The target is the dihydroxyacetone kinase phosphoryl donor subunit DhaM from Alicyclobacillus.

Target sequence: MDGAGIVIVSHSGKLSTGLAELLHQVAPNVQVAVASASSETLGTSAESIRSAIFEMPQSHHVIVLFDLGSSLLNAEVALELLDSATQARVHLVDAPLVEGAVAAAVALQSGLSWEEAVRQAQSARMTPKIAT

Starting nanobody, numbered sequentially along the chain: QVQLVESGGGLVQAGGSLRLSCTASGRTSDIDVVAWFRQAPGKERDRVSAILTKEPDTWYHDSVKGRFTISRDNAKNTVYLQMNSLKPEDTAVYYCAAKDLSSRRISEGRRYWGQGTQVTVSS

This is the structural model for those sequences.
């Protein structure tokens, strides 16, 4: 019965803030935090991501979505700078950022498990926007 | 192909100090993080401290903050763990681990482990 929240990692603060606003509209009860994947240093980006993870209650799982491969690198560094218990509840999800975040947020808003939210986010990789 | 060799373990009385060393060889330029783990008898292996190889950032488990210091000497491909004010609860096999984060293959297997060094703290 563990809750879950979403962390958005992006090189663009405007992109991540806009996506967080969209998620609040479609999933008002789901916690969403944003983190910077700044190119300044890996440590600075890792600290931003760690801080966003710690905004979530310690009983919650954290679904991390990212815009680019370099944001994934920053997220991986952040995980290496965490204790094992925290790391175990953080999930880096390879999904299209917008579609995956919406799918995860809607799943969580509907009361589904964090595992199902992750699966729904991942499935966006194979769902075309145009049918036929 | 990265090999890690730990050294510096041993038996010490409570309140004492030890310095562990972890020397890397092979293709070390791709290593982004080095961490120390420990495993006490009957316990799961847990992370003690970590250091980035290309930036000054470090991390410490709460149980060792203020007593342990991680550092590195990149010219020697060596990471150190200075352990002060040792307690019997610190008794464990200590492992050095290194990770290559450059792979987008998302592989848990990109972590290299040393063989471990025993630290025993007597009361």
């Amino acid at each position: 019965m563990d809750g879950a929240g979403i962390v958005i990692v992006s090189h663009s603060g405007k992109l991540s803030t806009g996506l967080a606003e969209l998620l609040h509209q479609v999933a008002p009860n789901v916690q969403v935090a944003v983190a910077s994947a700044s190119s300044e240093t890996l440590g600075t980006s890792a600290e931003s991501i760690r801080s966003a993870i710690f905004e979530m209650p310690q009983s919650h799982h954290v679904i991390v979505l990212f815009d680019l491969g370099s944001s994934l690198l920053n997220a991986e560094v952040a995980l290496e700078l965490l204790d094992s218990a925290t790391q175990a509840r953080v999930h880096l999800v390879d999904a299209p950022l917008v579609e995956g975040a919406v799918a995860a947020a809607v799943a969580l808003q509907s009361g589904l498990s964090w595992e199902e939210a992750v699966r729904q986010a991942q499935s966006a990789r194979m769902t075309p926007k145009i049918a036929t | 192909q990265v090999q890690l060799v730990e050294s510096g373990g041993g038996l010490v009385q409570a309140g004492g100090s030890l310095r562990l060393s972890c020397t890397a060889s092979g293709r070390t330029s791709d290593i982004d993080v080095v961490a120390w783990f420990r495993q006490a008898p009957g316990k799961e292996r847990d992370r003690v401290s970590a250091i980035l190889t290309k930036e000054p950032d470090t991390w410490y488990h709460d149980s060792v903050k203020g007593r342990f210091t991680i550092s590195r000497d990149n010219a020697k491909n060596t990471v150190y763990l200075q352990m002060n004010s040792l307690k019997p609860e610190d008794t464990a096999v200590y492992y050095c681990a290194a990770k290559d984060l450059s792979s987008r293959r998302i592989s848990e297997g990109r972590r290299y482990w040393g063989q471990g060094t025993q630290v025993t703290v007597s009361s």

Every structure and change in binding described here was predicted by a model, not measured.

## Variant 1

The nanobody first received W59Y + E108N. In CDR2, W59 lay against target L81, L82 and D83 and hydrogen-bonded to the L81 backbone, while E108 in CDR3 made no lasting contact. Predicted affinity rose, and this variant became the template, the design on which further substitutions were made.

Y59 kept the same neighbours but bonded to the target's D83 backbone instead, and framework R47 gained a hydrogen bond to the backbone of target E80. The smaller ring may have let the nanobody settle better, though E108N could also have contributed.

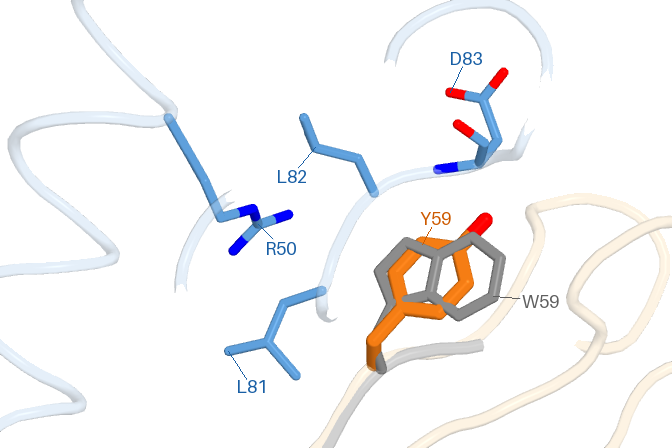
W59Y beside target L81, L82 and D83, with the old side chain gray, the new one orange and target residues blue. These views use one predicted model apiece and draw its polar contacts as dashes; a bond that most other predictions lack is treated as absent in the text.

## Variant 2

A50L + D57P altered CDR2, where A50 grazed target E80 and L81, and D57 rested on target G43. The variant scored far below the template, and the model could not place it reliably. Leucine may have crowded a tight space, or proline may have distorted the loop.

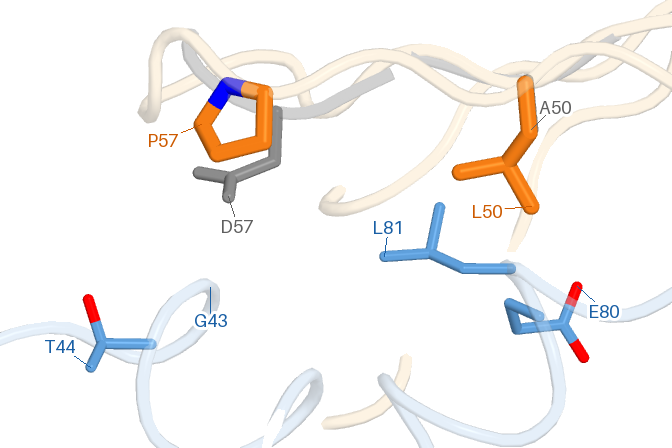
A50L + D57P overlaid on the template's pose, near target G43, E80 and L81.

## Variant 3

In V33H + R104M, the replaced CDR1 valine had packed against target E80, and the CDR3 arginine had only brushed target G69. Predicted affinity fell sharply, leaving no dependable pose. Histidine was possibly too bulky beside E80, although its effect was not isolated.

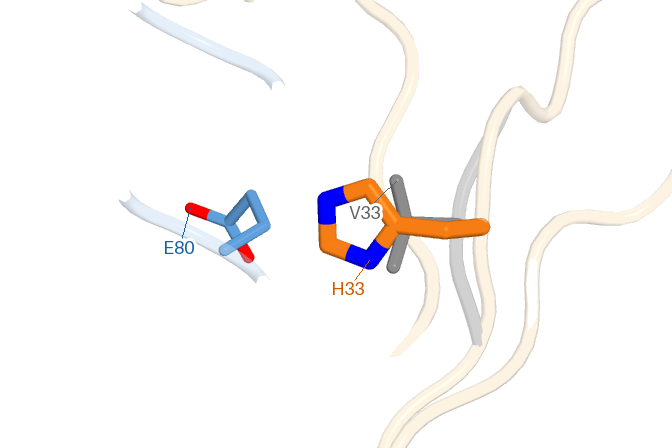
V33H overlaid on the template's pose, beside target E80.

## Variant 4

T58I + Y59L changed adjacent CDR2 residues: T58 skimmed target L81, and Y59 covered target L81 to D83. The modelled interface deteriorated badly, and the binding position became uncertain. Leucine has neither tyrosine's flat ring nor its hydrogen-bonding hydroxyl, a plausible source of the loss.

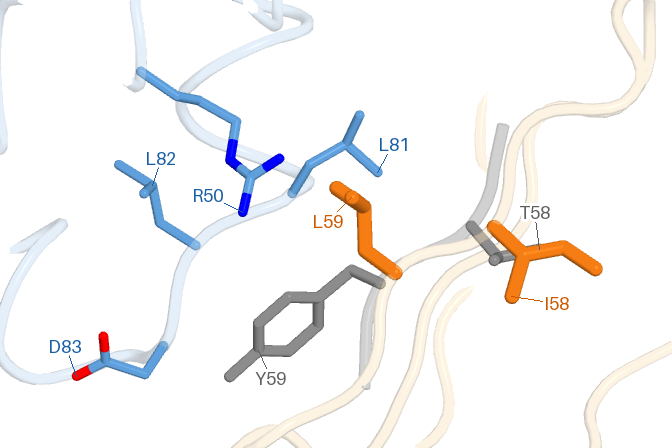
T58I + Y59L in the template's pose, with target L81, L82 and D83.

## Variant 5

Next came E55R + K99R. E55 in CDR2 touched target T41 and L42 and hydrogen-bonded to the L42 and G43 backbone, while K99 in CDR3 formed a salt bridge with target E80. The pair was predicted to diminish binding greatly, and no trustworthy complex emerged. Glutamate can accept hydrogen bonds from backbone amides and arginine's side chain cannot, so that anchor was probably lost.

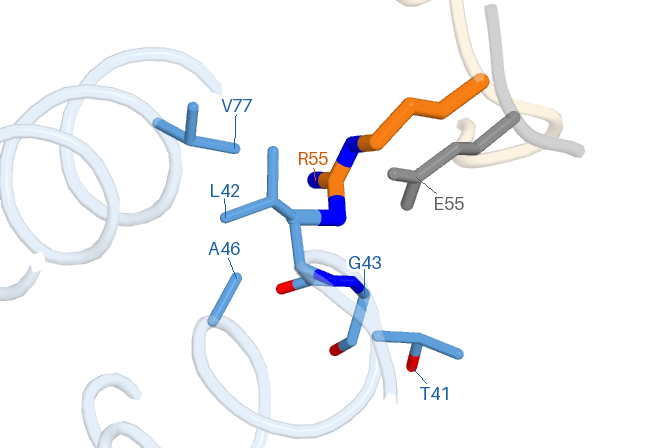
E55R near target T41, L42 and G43.

## Variant 6

L101Y + R104F put aromatic rings into CDR3, where L101 sat against target E76 and V77, and R104 lightly met target G69. The result was far inferior by the score and had no settled pose. Either ring may have been awkward to fit along the target helix.

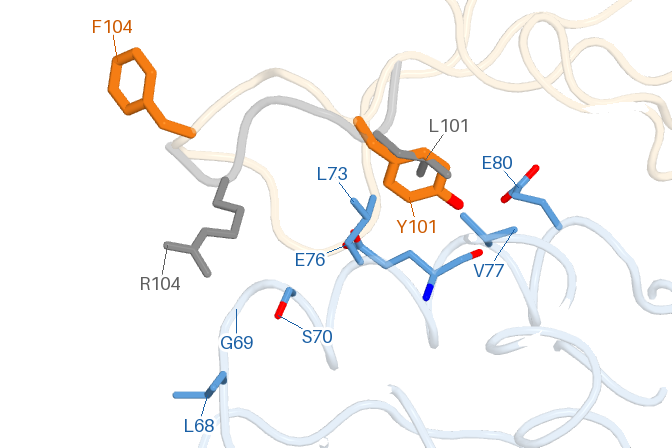
L101Y + R104F in the template's pose, near target G69, E76 and V77.

## Variant 7

K99H + R111H replaced two CDR3 residues that each formed a salt bridge with target E80. Predicted affinity dropped steeply, and the new contacts could not be established. Histidine is shorter and mostly neutral, so losing the charge at position 99 may have mattered, but the two substitutions could not be separated.

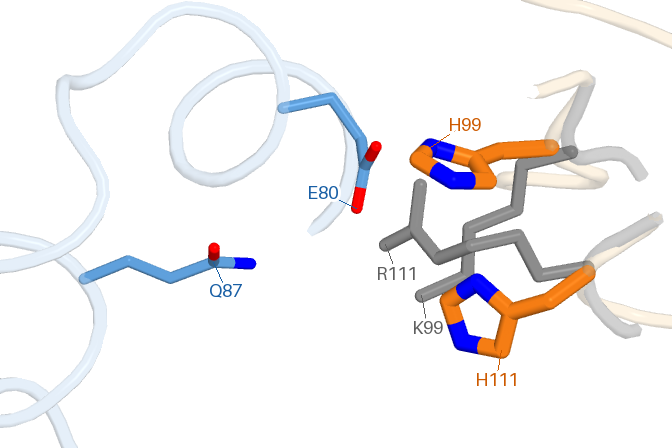
K99H + R111H overlaid on the template's pose, with target E80 and Q87.

## Variant 8

V34M + D57T changed a CDR1 valine with no persistent target contact and the CDR2 aspartate lying on target G43. This variant scored above the template and replaced it.

T57 still lay on G43, and M34 stayed out of the interface, so the contacts did not explain the gain. Removing a negative charge near an acidic target may have helped, as might altered packing within the nanobody.

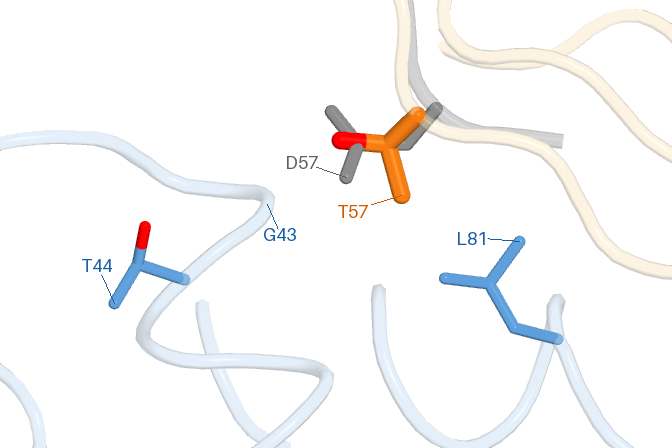
D57T beside target G43, T44 and L81.

## Variant 9

With L52T + Y59L, CDR2 changed where L52 met target V77 and where Y59 met target L81 to D83. Predicted binding was much weaker, with no reliable placement. Threonine offers valine less nonpolar surface than leucine does, but Y59L, shared with variant 4, could also account for the loss.

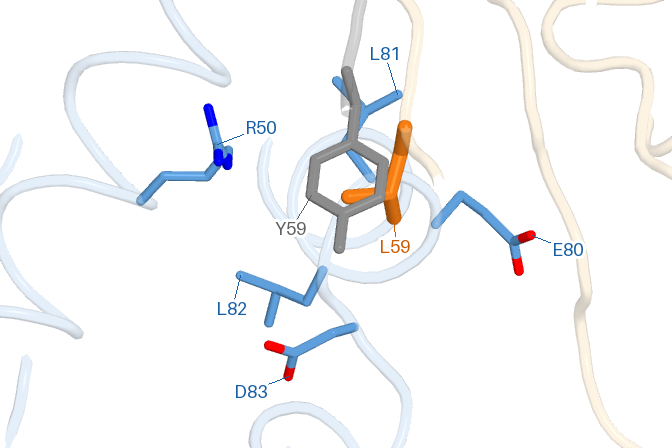
Y59L with target L81, L82 and D83.

## Variant 10

L52F + T57Y enlarged the CDR2 residues touching target V77 and G43, respectively. The variant scored well below the template, a large loss that left its pose unresolved. The loop probably sat too close to the target to accommodate one or both rings.

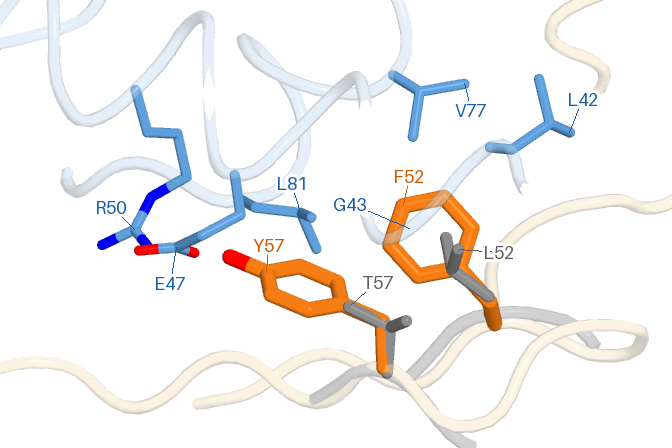
L52F + T57Y in the template's pose, near target G43, V77 and L81.

## Variant 11

Y59R + L101I exchanged the tyrosine on target L81 to D83 and the leucine that now spanned target L73, E76 and V77. The modelled interface deteriorated severely, and no clear arrangement remained. Arginine may have been a poor stand-in for the ring, and isoleucine, which branches nearer the backbone, may have fitted the helix less well.

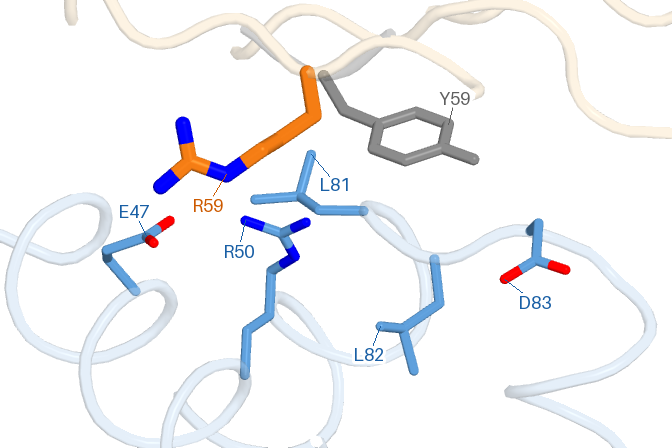
Y59R overlaid on the template's pose, near target R50, L81 and D83.

## Variant 12

L101W + R111Y replaced the CDR3 leucine on target L73, E76 and V77 and the arginine paired with target E80. A large fall in predicted affinity followed, without a credible pose. As in variant 6, a ring at position 101 may have been too large for a site that suited leucine.

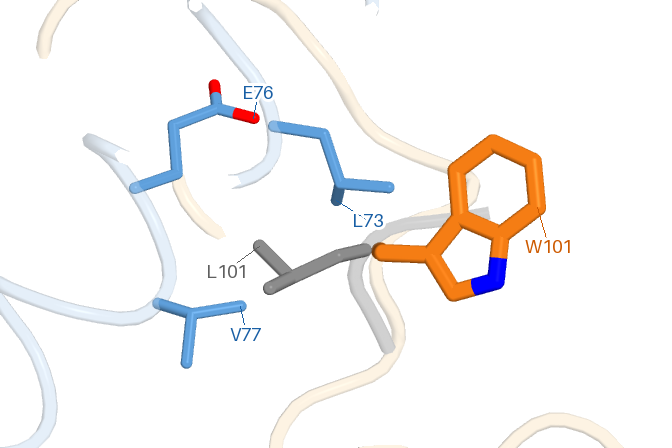
L101W in the template's pose, against target L73, E76 and V77.

## Variant 13

Y59L + R111P acted on the tyrosine bonded to the target's D83 backbone and the arginine bridging to target E80. By the score it was greatly inferior, and its placement was doubtful. Proline may have bent CDR3, but another loss involving Y59L pointed toward the missing tyrosine.

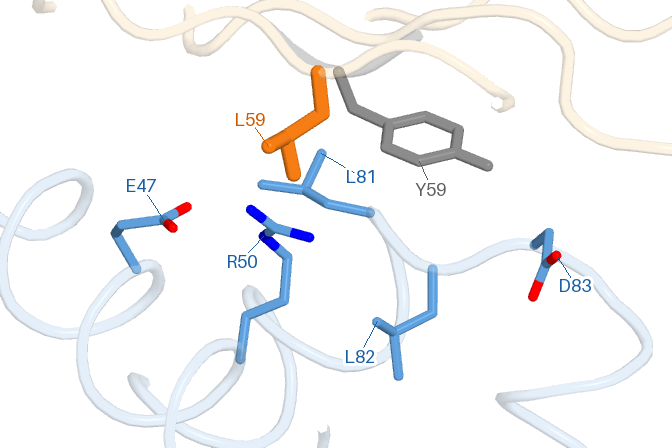
Y59L near target R50, L81, L82 and D83.

## Variant 14

Y59W + L101Y restored the original tryptophan where Y59 contacted target L81 to D83, and changed the leucine on target L73, E76 and V77. It scored far below the template.

The pose nevertheless remained well defined. W59 recovered its bond to the target's L81 backbone, while Y101 kept leucine's neighbours and added a hydrogen bond to the target's E76 backbone. These contacts did not explain the loss, and they showed that an extra hydrogen bond need not raise predicted affinity.

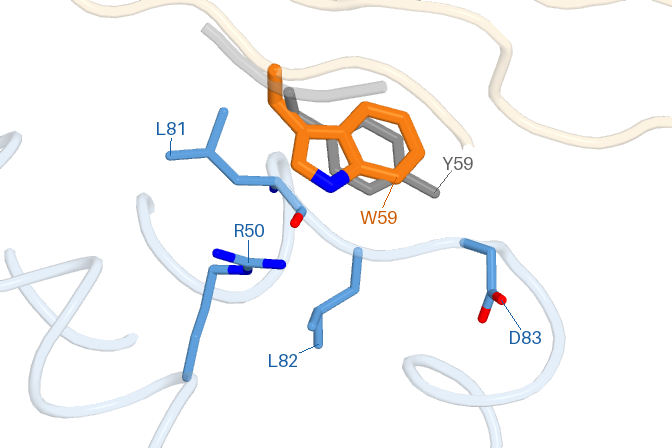
Y59W beside target L81, L82 and D83.

## Variant 15

Y59V + R111V substituted valine for both the ring on target L81 to D83 and the arginine at target E80. The change was predicted to diminish binding drastically and gave no convincing complex. Valine at position 59 was probably too short to cover the same stretch of target.

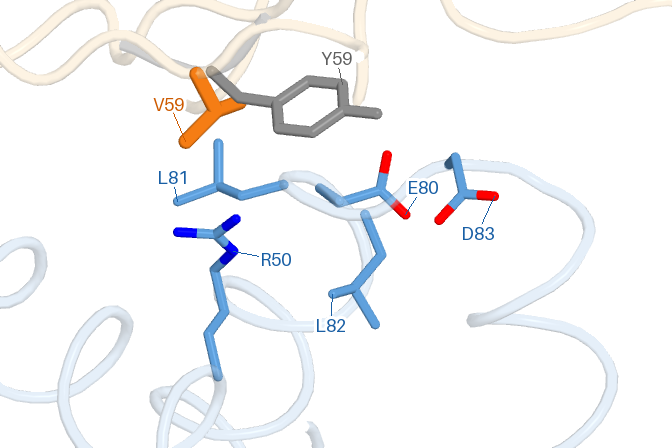
Y59V overlaid on the template's pose, with target L81, L82 and D83.

## Variant 16

I106G + R111E altered CDR3. I106 had touched target L72 in the starting design but had no stable contact in the template, while R111 still formed its salt bridge with target E80. The pair was predicted to boost binding and was carried forward as the template.

Neither G106 nor E111 contacted the target consistently, leaving the gain unexplained. The lost bridge was evidently dispensable in this combination, perhaps because nanobody R47 and K99 still paired with E80. Glycine may also have eased the loop's conformation.

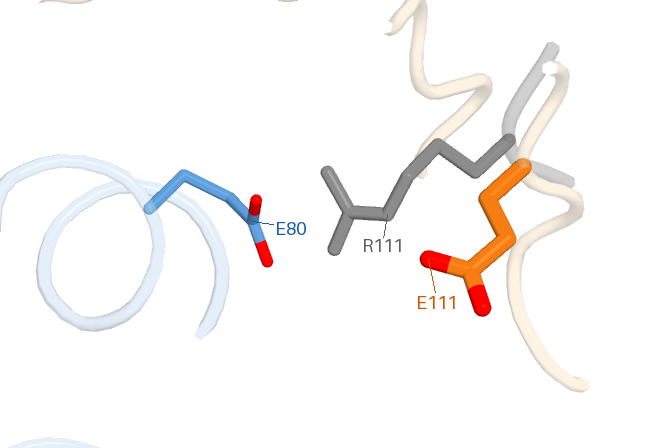
R111E and target E80.

## Variant 17

Y59V + L101V shortened the side chains lying on target L81 to D83 and on target L73, E76 and V77. Predicted affinity plunged, and the model found no secure pose. Reduced packing at one or both patches was a likely cause.

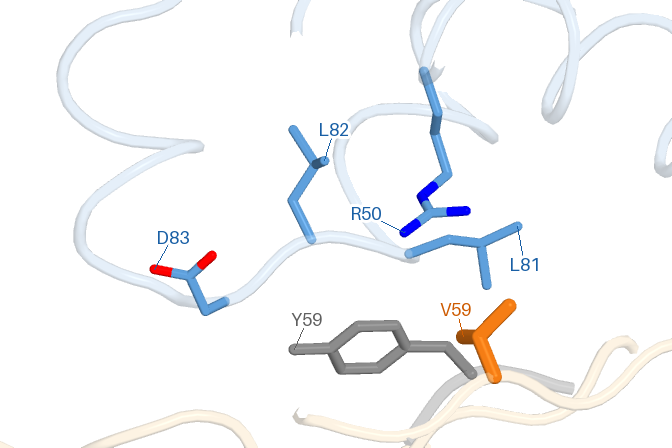
Y59V in the template's pose, near target R50, L81, L82 and D83.

## Variant 18

L52I + E55W changed the CDR2 leucine on target V77 and the glutamate bonded to the backbone of target L42 and G43. The modelled interface deteriorated heavily, leaving the contacts uncertain. Tryptophan, like arginine in variant 5, cannot accept glutamate's hydrogen bonds, which may explain the loss, though isoleucine's shape could also have mattered.

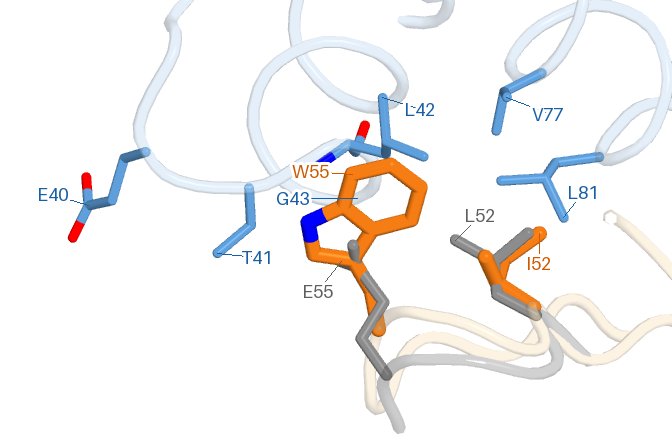
L52I + E55W near target L42, G43 and V77.

## The resulting design

Variant 16 was the best overall, carrying V34M + D57T + W59Y + I106G + E108N + R111E. It scored far above the starting nanobody, and its interface was confidently predicted.

Final sequence: QVQLVESGGGLVQAGGSLRLSCTASGRTSDIDVMAWFRQAPGKERDRVSAILTKEPTTYYHDSVKGRFTISRDNAKNTVYLQMNSLKPEDTAVYYCAAKDLSSRRGSNGREYWGQGTQVTVSS

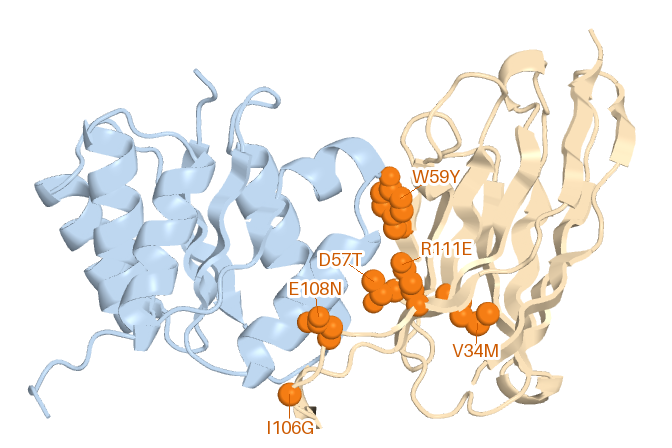
The final complex, with the target pale blue, the nanobody pale orange and side chains that differ from the start as orange spheres.

The predictions favored a binder that surrounds target E80 with positive charges from R47 and K99 and a compact side chain at V33. They favored leucines at nanobody positions 52 and 101 against the helix bearing target V77, tyrosine at 59 along target L81 to D83, and glutamate at 55 with a small residue at 57 near target G43. In the final model, framework D46, R47 and H61 also engaged the target between L79 and Q87, and S103 in CDR3 hydrogen-bonded to target E76, but these positions were never varied.

The predictions disfavored aliphatic residues or arginine at nanobody position 59, bulky rings at 52 or 101, and replacement of E55 or K99. Even variants with conservative swaps of the two leucines fared poorly, whereas the salt bridge from position 111 could be spared. Because substitutions always came in pairs, each of these preferences remains an inference.